Nanobody variants against a bacterial polyketide cyclase/dehydrase/lipid transport protein

The surface that the nanobody covered on this bacterial polyketide cyclase/dehydrase/lipid transport protein was built from helices, several strands and their connecting loops. All structures and outcomes here were predicted by computation, and none was measured.

Target sequence: MATHEARTLQISIQRSWRDVYDYASIPENLPEWASGLTSALQRSGDEWLADSPAGKLRLRFAPPNKLGVLDHWVITETGEKVYIPLRVVANGENSEVTFTLFRLPGMDDEKFTADAAWVMRDLQKLKDVLEVQLIE

Starting nanobody: EVQLVESGGGLVQPGGSLTLSCAASGFTFSHQPMAWYRQAPGKKRELVAGILLYGLENYMDSVKGRFTISRDNAKNSVYLQMNSLRAEDTAVYYCAAIPDQKTRGFYWGQGTLVTVSS

Computed backbone of the complex, before any changes:
Amino acid sequence: MATHEARTLQISIQRSWRDVYDYASIPENLPEWASGLTSALQRSGDEWLADSPAGKLRLRFAPPNKLGVLDHWVITETGEKVYIPLRVVANGENSEVTFTLFRLPGMDDEKFTADAAWVMRDLQKLKDVLEVQLIE
Amino acid sequence: EVQLVESGGGLVQPGGSLTLSCAASGFTFSHQPMAWYRQAPGKKRELVAGILLYGLENYMDSVKGRFTISRDNAKNSVYLQMNSLRAEDTAVYYCAAIPDQKTRGFYWGQGTLVTVSS
């Protein structure tokens, strides 16, 4: 079987896609909306380092672009690597953010559903941060 | 108050199986990565397995294929299923979490002892 089951998760954000991209493409902002990171990101060459309960993580981000590509990769100390396909596009004057979630090998329906819920919670946090008018 | 309470440790023969449980309270469990660590006498505490977001699970090399981490959000619990146990797996096992995004330290349980001996 060459293709994993996939699920597209999405959320509308009431900000321009450029605003969403400008915030979400900055690696230092990731801990503000994405779960699982316990420290500020520290630059290390082409990668970023962060702490988590499951060990230190290396992060790589898509280069700056004008296409709304927010892809990044999470790499564990043992070399496990996860691709995070995250995109933002215009939706009228506002934005649609999409996340493609893949069922990994050995993942039953409960795990897959739980991962989808975690992703949606993170996307909701991104929306909340970007739709709040206060900068604190 | 944040609490992590491990259970399920005990004496088991080589080749046997054991399930550890960690009950969590005092924080929003479903939003937090969770991990199991272990510490053998005279050795440093080491990561055994962890659950991260986006489907990522992390295992130390020596336990891959033998141990499985899982969680049950309804019970605020994380588990470590340990199969094909070896004498080298003898250690105190600890559950770990970062329960608050503003808190930068790990919270640890009290540990549960696993002894693998013939």

Numbering runs sequentially along each chain and follows no antibody scheme. Each round mutated the parent sequence, meaning the best design up to that point, and mutations were carried forward only where stated.

In round 1, L53Y+I98L+R104L ranked worse than the starting nanobody. In CDR2, L53 had rested against the target's helical W118, while in CDR3, I98 had touched target T38 and P53, and R104 had only grazed T38. The variant could not be placed reliably. A bulkier ring or a differently branched side chain may have fitted poorly, but the three effects could not be separated.

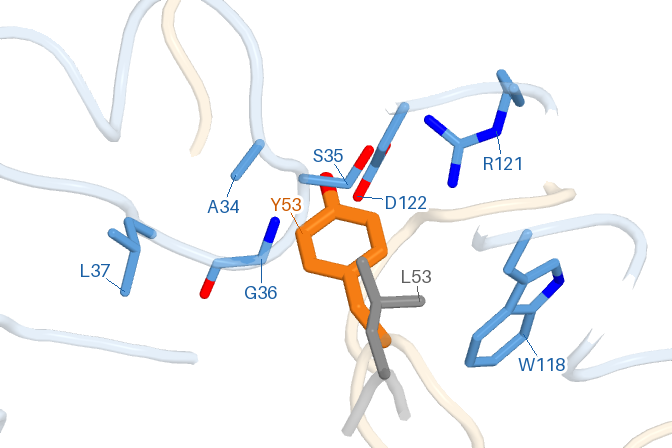
L53Y overlaid on the parent pose near target G36, W118 and R121, with the old side chain gray, the new one orange and target residues blue. Here and below, any dashes link polar atoms that lie close in one sampled model; the discussion ignores those that don't recur across predictions.

Round 2, L52N+N58K+F106A, was predicted to be strongly deleterious. The binder's L52 had packed against target A54 and L57, its N58 had hydrogen-bonded to the backbone of A54, and its F106 had covered target S52 and P53. No convincing complex emerged, perhaps because all three mutations disturbed the hold on the same target loop.

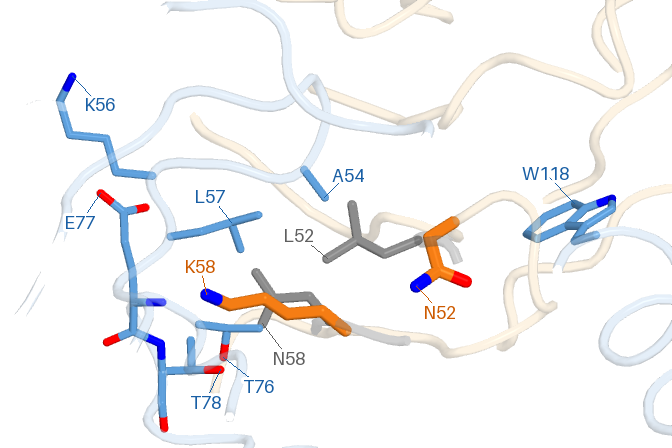
L52N and N58K overlaid on the parent pose beside target A54, L57 and E77.

Round 3 made L52N alone, and it ranked far worse. Asparagine is close to leucine in size, but it would put a polar amide against the nonpolar target residues A54 and L57. This CDR2 mutation was enough to leave the pose uncertain, although that did not clear its two companions from the previous round.

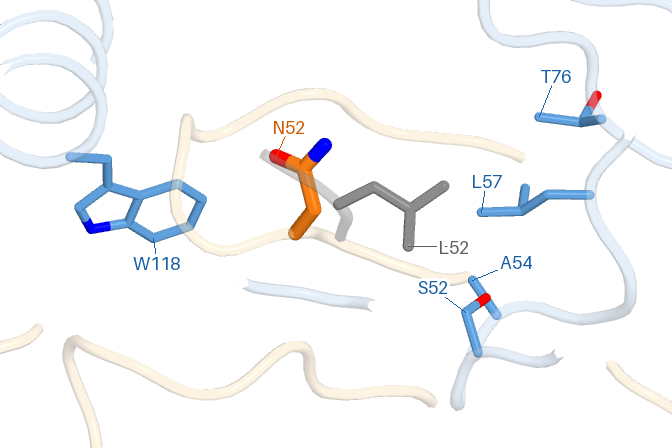
L52N superposed on the parent pose, with target A54 and L57.

For round 4, G50W+L52E+L53S, the prediction was very harmful. All three lay in CDR2, where G50 had just brushed target A54 and the leucines had met target A54, L57 and W118. With no dependable structure, I could only infer that the tryptophan crowded the interface, that the polar replacements removed useful hydrophobic surface, or both.

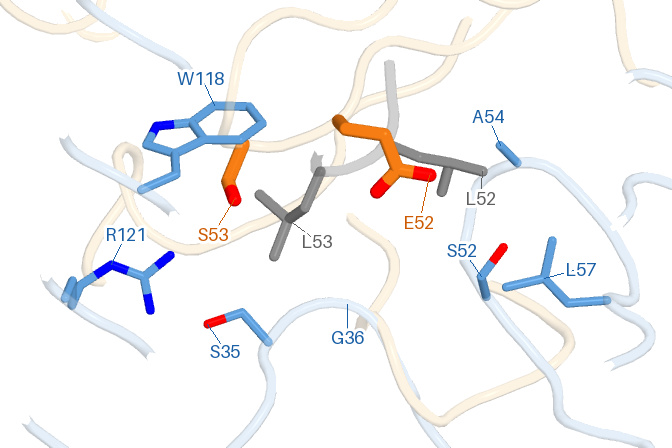
L52E and L53S laid onto the parent pose near target A54, L57 and W118.

Y54E, in round 5, ranked worse. This CDR2 tyrosine had reached a hydrophobic patch formed by the target's strand residues I84 and F99 and its helical V119. Glutamate would offer a charge that is costly to bury in place of a broad ring, a likely reason why the variant found no clear placement.

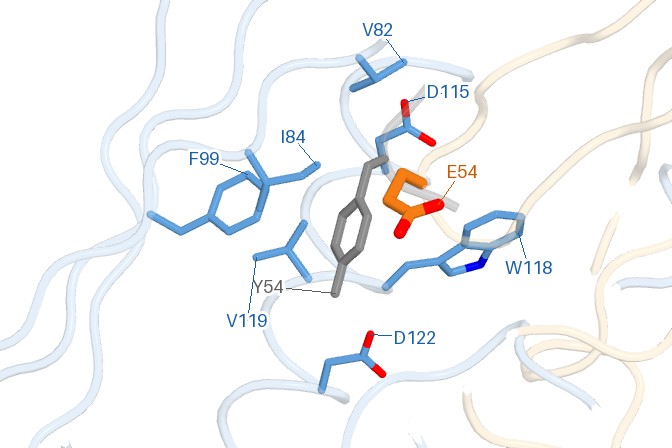
Y54E overlaid on the parent pose among target I84, F99 and V119.

Round 6 introduced L53K, which was predicted to be strongly harmful. The leucine had lain against target W118, and the lysine variant's orientation was unresolved. Lysine can pack along an aromatic ring, but here its flexible, charged side chain was apparently a poor substitute.

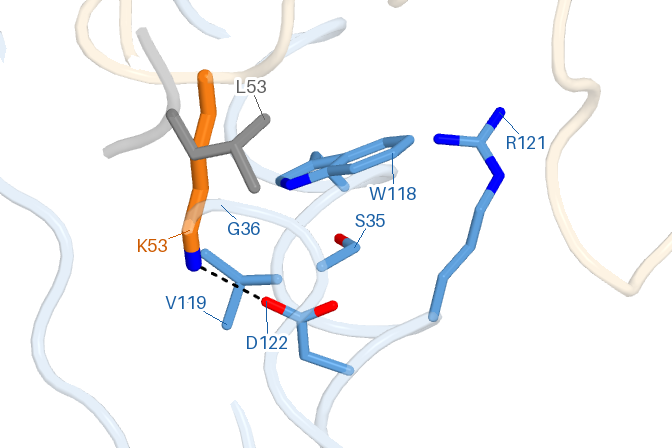
L53K with target W118, R121 and D122.

The opposite charge, L53E, ranked far worse in round 7. Again the leucine that had met target W118 was gone, and no trustworthy pose remained. Since both charges fared badly, loss of hydrophobic packing seemed a better explanation than repulsion from any one charged neighbour.

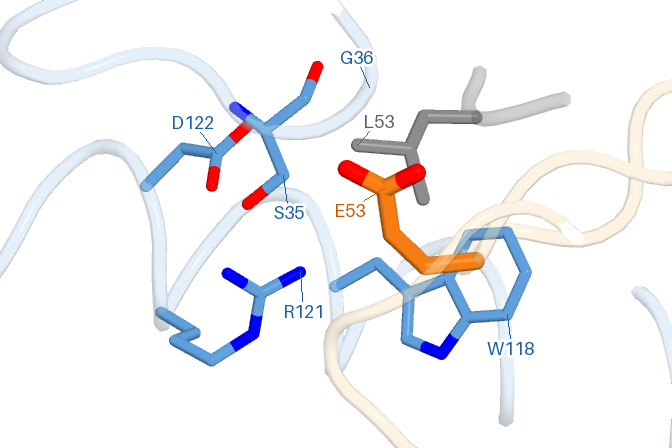
L53E superposed on the parent pose near target W118, R121 and D122.

In round 8, L52T was predicted to be highly deleterious. Threonine is shorter and more polar than leucine, and probably could not fill the space against target A54 and L57, though the complex was too uncertain to show this. Together with L52N, it suggested that this position needed both reach and nonpolar character.

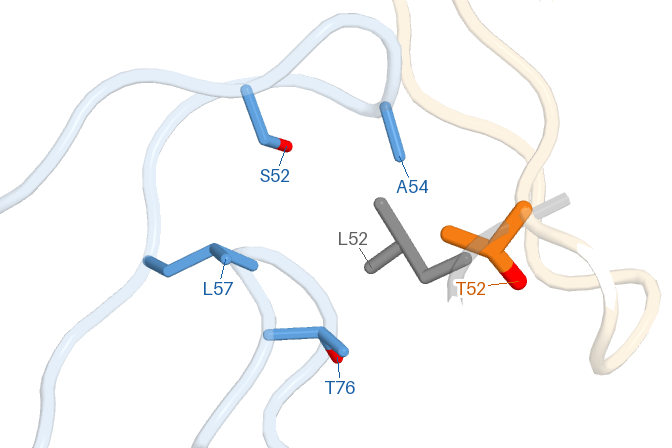
L52T beside target S52, A54, L57 and T76.

Round 9 brought R104K in CDR3, and it ranked better. The arginine had made only glancing contact with target T38, and the lysine had no persistent partner, so the contacts did not explain the gain. R104K became part of the parent sequence.

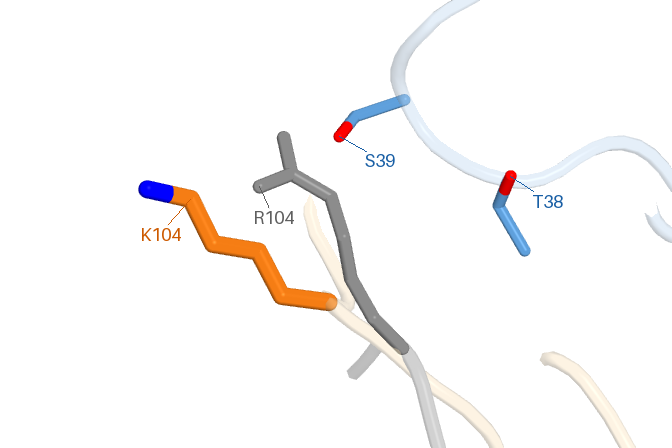
R104K near target T38 and S39.

Next door, G105K was predicted to be neutral in round 10. Neither residue engaged the target steadily. Elsewhere, the binder's Q101 and K104 gained hydrogen bonds to the backbones of target G36 and L37, respectively, while its F106 lost contact with target S52. These changes may have offset each other, and the mutation was not kept.

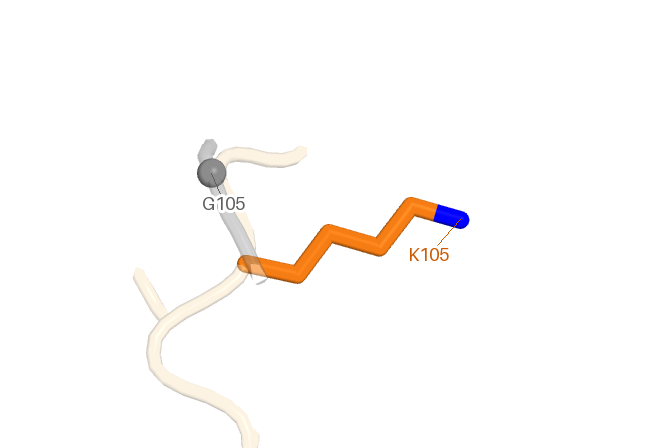
G105K with the earlier binder laid onto the new pose, and no target residue close enough to draw.

With N58S, round 11 ranked worse. In the parent sequence, this CDR2 asparagine had hydrogen-bonded both to the backbone of target A54 and to target E77. Serine kept the first bond and lost the second, presumably because its short side chain could not bridge the two loops.

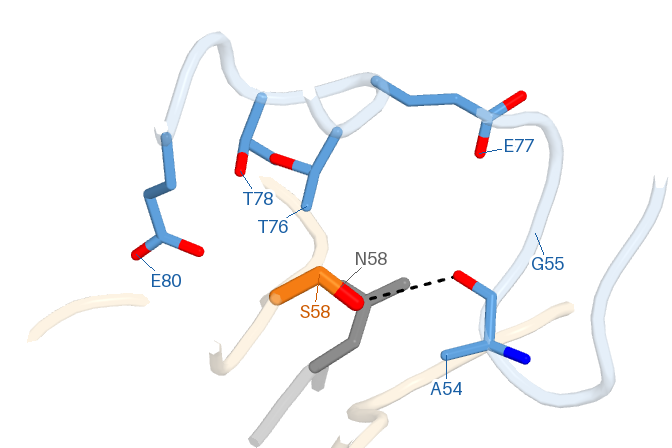
N58S with target A54, G55 and E77.

Round 12 combined H31F+M34Q+A96L and was predicted to be strongly beneficial. In CDR1, F31 lay against target A117, W118 and R121, as histidine had, but offered that helix a more hydrophobic ring. Q34, like the methionine, scarcely reached target A54. In CDR3, L96 packed against target P53, which alanine had only skimmed.

The pose also shifted. The binder's Y37, I51 and L52 gained packing against target P53, W118 and G55, respectively. Meanwhile its L53 left target W118, its N58 lost the bond to target A54, and its F106 left target T38. Fuller nonpolar packing was a plausible source of the gain, but no single mutation could be credited. All three entered the parent sequence.

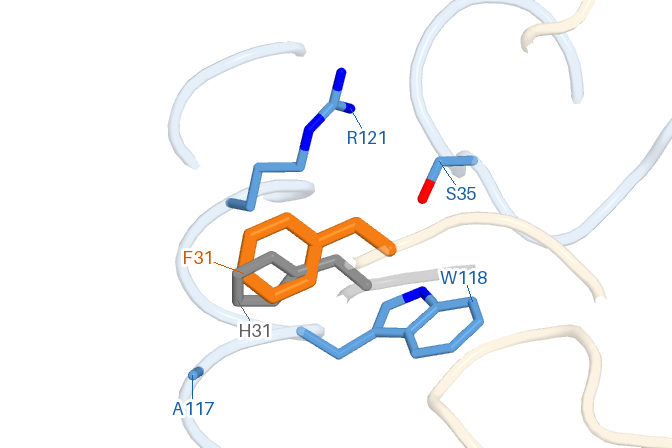
H31F beside target A117, W118 and R121.

Q32F+Y54V+Q101I ranked far worse in round 13. The binder's Q32 had hardly touched target W118, but its Y54 had hydrogen-bonded to target H72 while packing against H72, I84, F99 and V119. Its Q101 had bonded to the backbones of target P31 and L37. Valine and isoleucine side chains cannot make those bonds, and valine lacks the ring's reach. Either loss could have mattered, but no reliable pose was available to judge from.

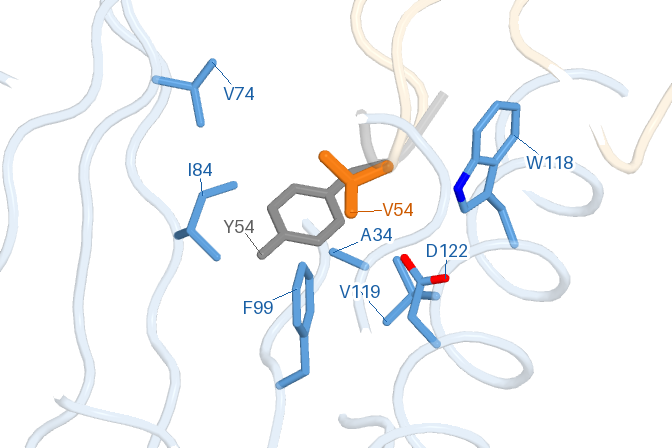
Y54V overlaid on the parent pose near target I84, F99 and V119.

Round 14, G50R+Y54F+L56F, was predicted to be very harmful. Within CDR2, it put a long, charged side chain near target A54, removed the hydroxyl suited to bonding with target H72, and enlarged the residue lying on target V74 and V82. The complex was poorly defined, and because crowding was also possible, the loss could not be pinned on the hydroxyl.

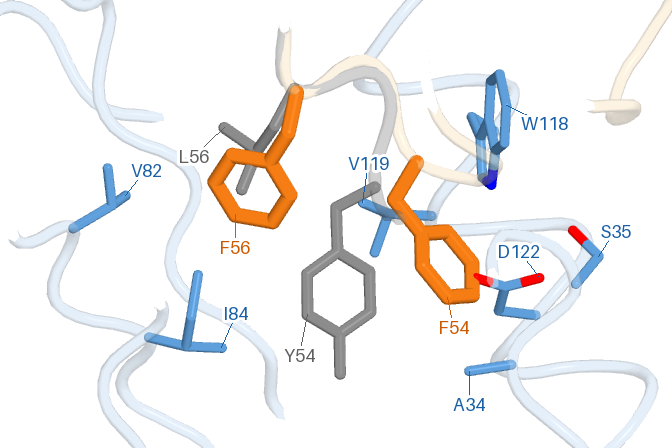
Y54F and L56F laid onto the parent pose with target V82, I84 and V119.

In round 15, Y54H ranked far worse. Histidine still touched target I84 and F99 and made a hydrogen bond to target D115, but it gave up H72 and V119. The binder also lost G55's backbone bond and E57's packing with target K111, along with the salt bridge from its K64 to target E80. The smaller, more polar ring apparently filled the site less well, and the new bond did not compensate.

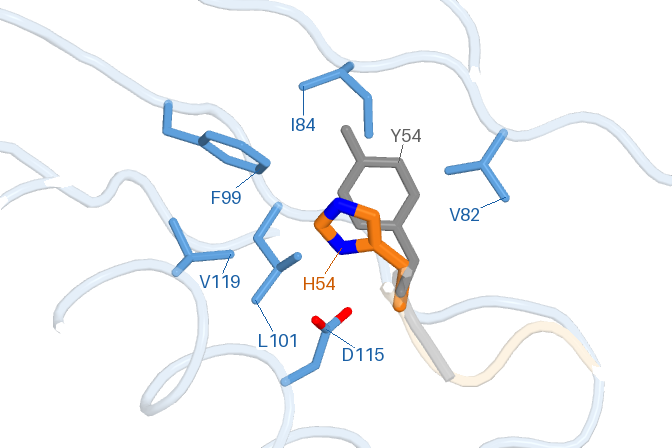
Y54H with the earlier binder laid onto the new pose, near target I84, F99, D115 and V119.

Y54S followed in round 16 and was predicted to be severely deleterious. Serine retained a hydroxyl but had no ring to carry it toward target H72 or to cover I84, F99 and V119. The variant had no settled placement, and the result fitted the view that this site favored a large aromatic side chain.

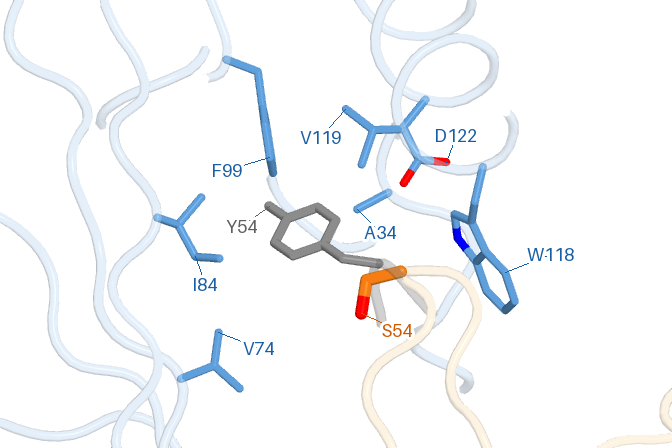
Y54S superposed on the parent pose among target I84, F99 and V119.

Round 17 made F31T+L53R+Q101H, which ranked far worse. The binder's T31 kept the helix contacts and added a hydrogen bond to target R121. Its L53 had packed against target L37 and L57, with a backbone bond to G36, whereas R53 lay on target W118 and formed a salt bridge with D122. Its H101 touched target K125 in place of glutamine's bonds to the P31 and L37 backbones.

Elsewhere, the binder's P33 and L56 gained packing, but its Y37 and L52 lost their packing against target P53 and G55, and its Y54 lost the bond to target H72. The new polar contacts seemed not to repay this rearrangement, though the individual mutations' shares remained unknown.

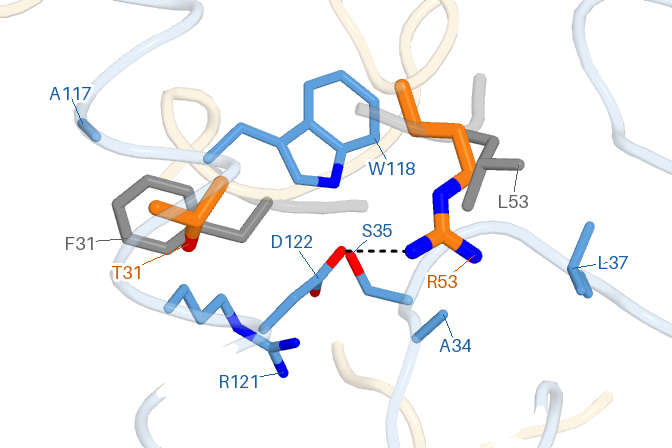
L53R and F31T with target L37, W118, R121 and D122.

The best design was therefore the one from round 12, carrying H31F+M34Q+A96L+R104K. It ranked far better than the start, and its interface was predicted with moderate confidence.

Final nanobody: EVQLVESGGGLVQPGGSLTLSCAASGFTFSFQPQAWYRQAPGKKRELVAGILLYGLENYMDSVKGRFTISRDNAKNSVYLQMNSLRAEDTAVYYCLAIPDQKTKGFYWGQGTLVTVSS

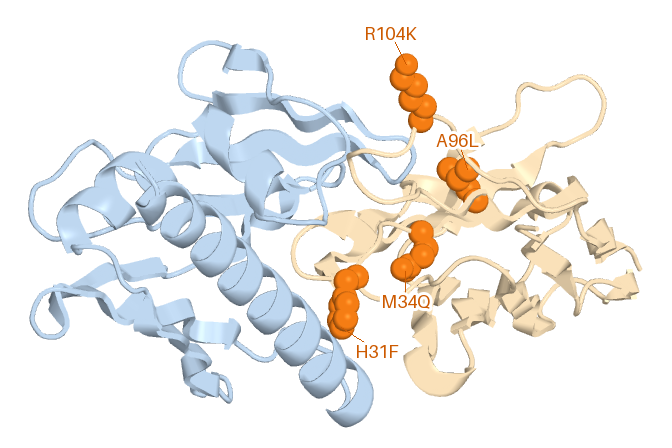
The whole final complex, with the target pale blue, the binder pale orange and side chains that differ from the start as orange spheres.

Against this target, the predictions favored a hydrophobic CDR2 at the centre of the interface. That meant leucine at 52 against target A54 and L57, leucine at 53 against target L37 and L57, and tyrosine at 54 covering target I84, F99 and V119 while bonding to H72. Asparagine at 58, which reached target E77, was preferred to serine. Phenylalanine at 31 on the target's W118 helix and leucine at 96 on target P53 were favored as a set with glutamine at 34, and lysine was preferred to arginine at 104 for no evident structural reason.

The predictions argued against polar replacements at binder position 52, either charge at 53, and smaller or charged residues at 54. Bulky residues at 50 also looked unfavorable, although they were only tried in combinations. Trading the established packing for a new hydrogen bond or salt bridge was not predicted to pay.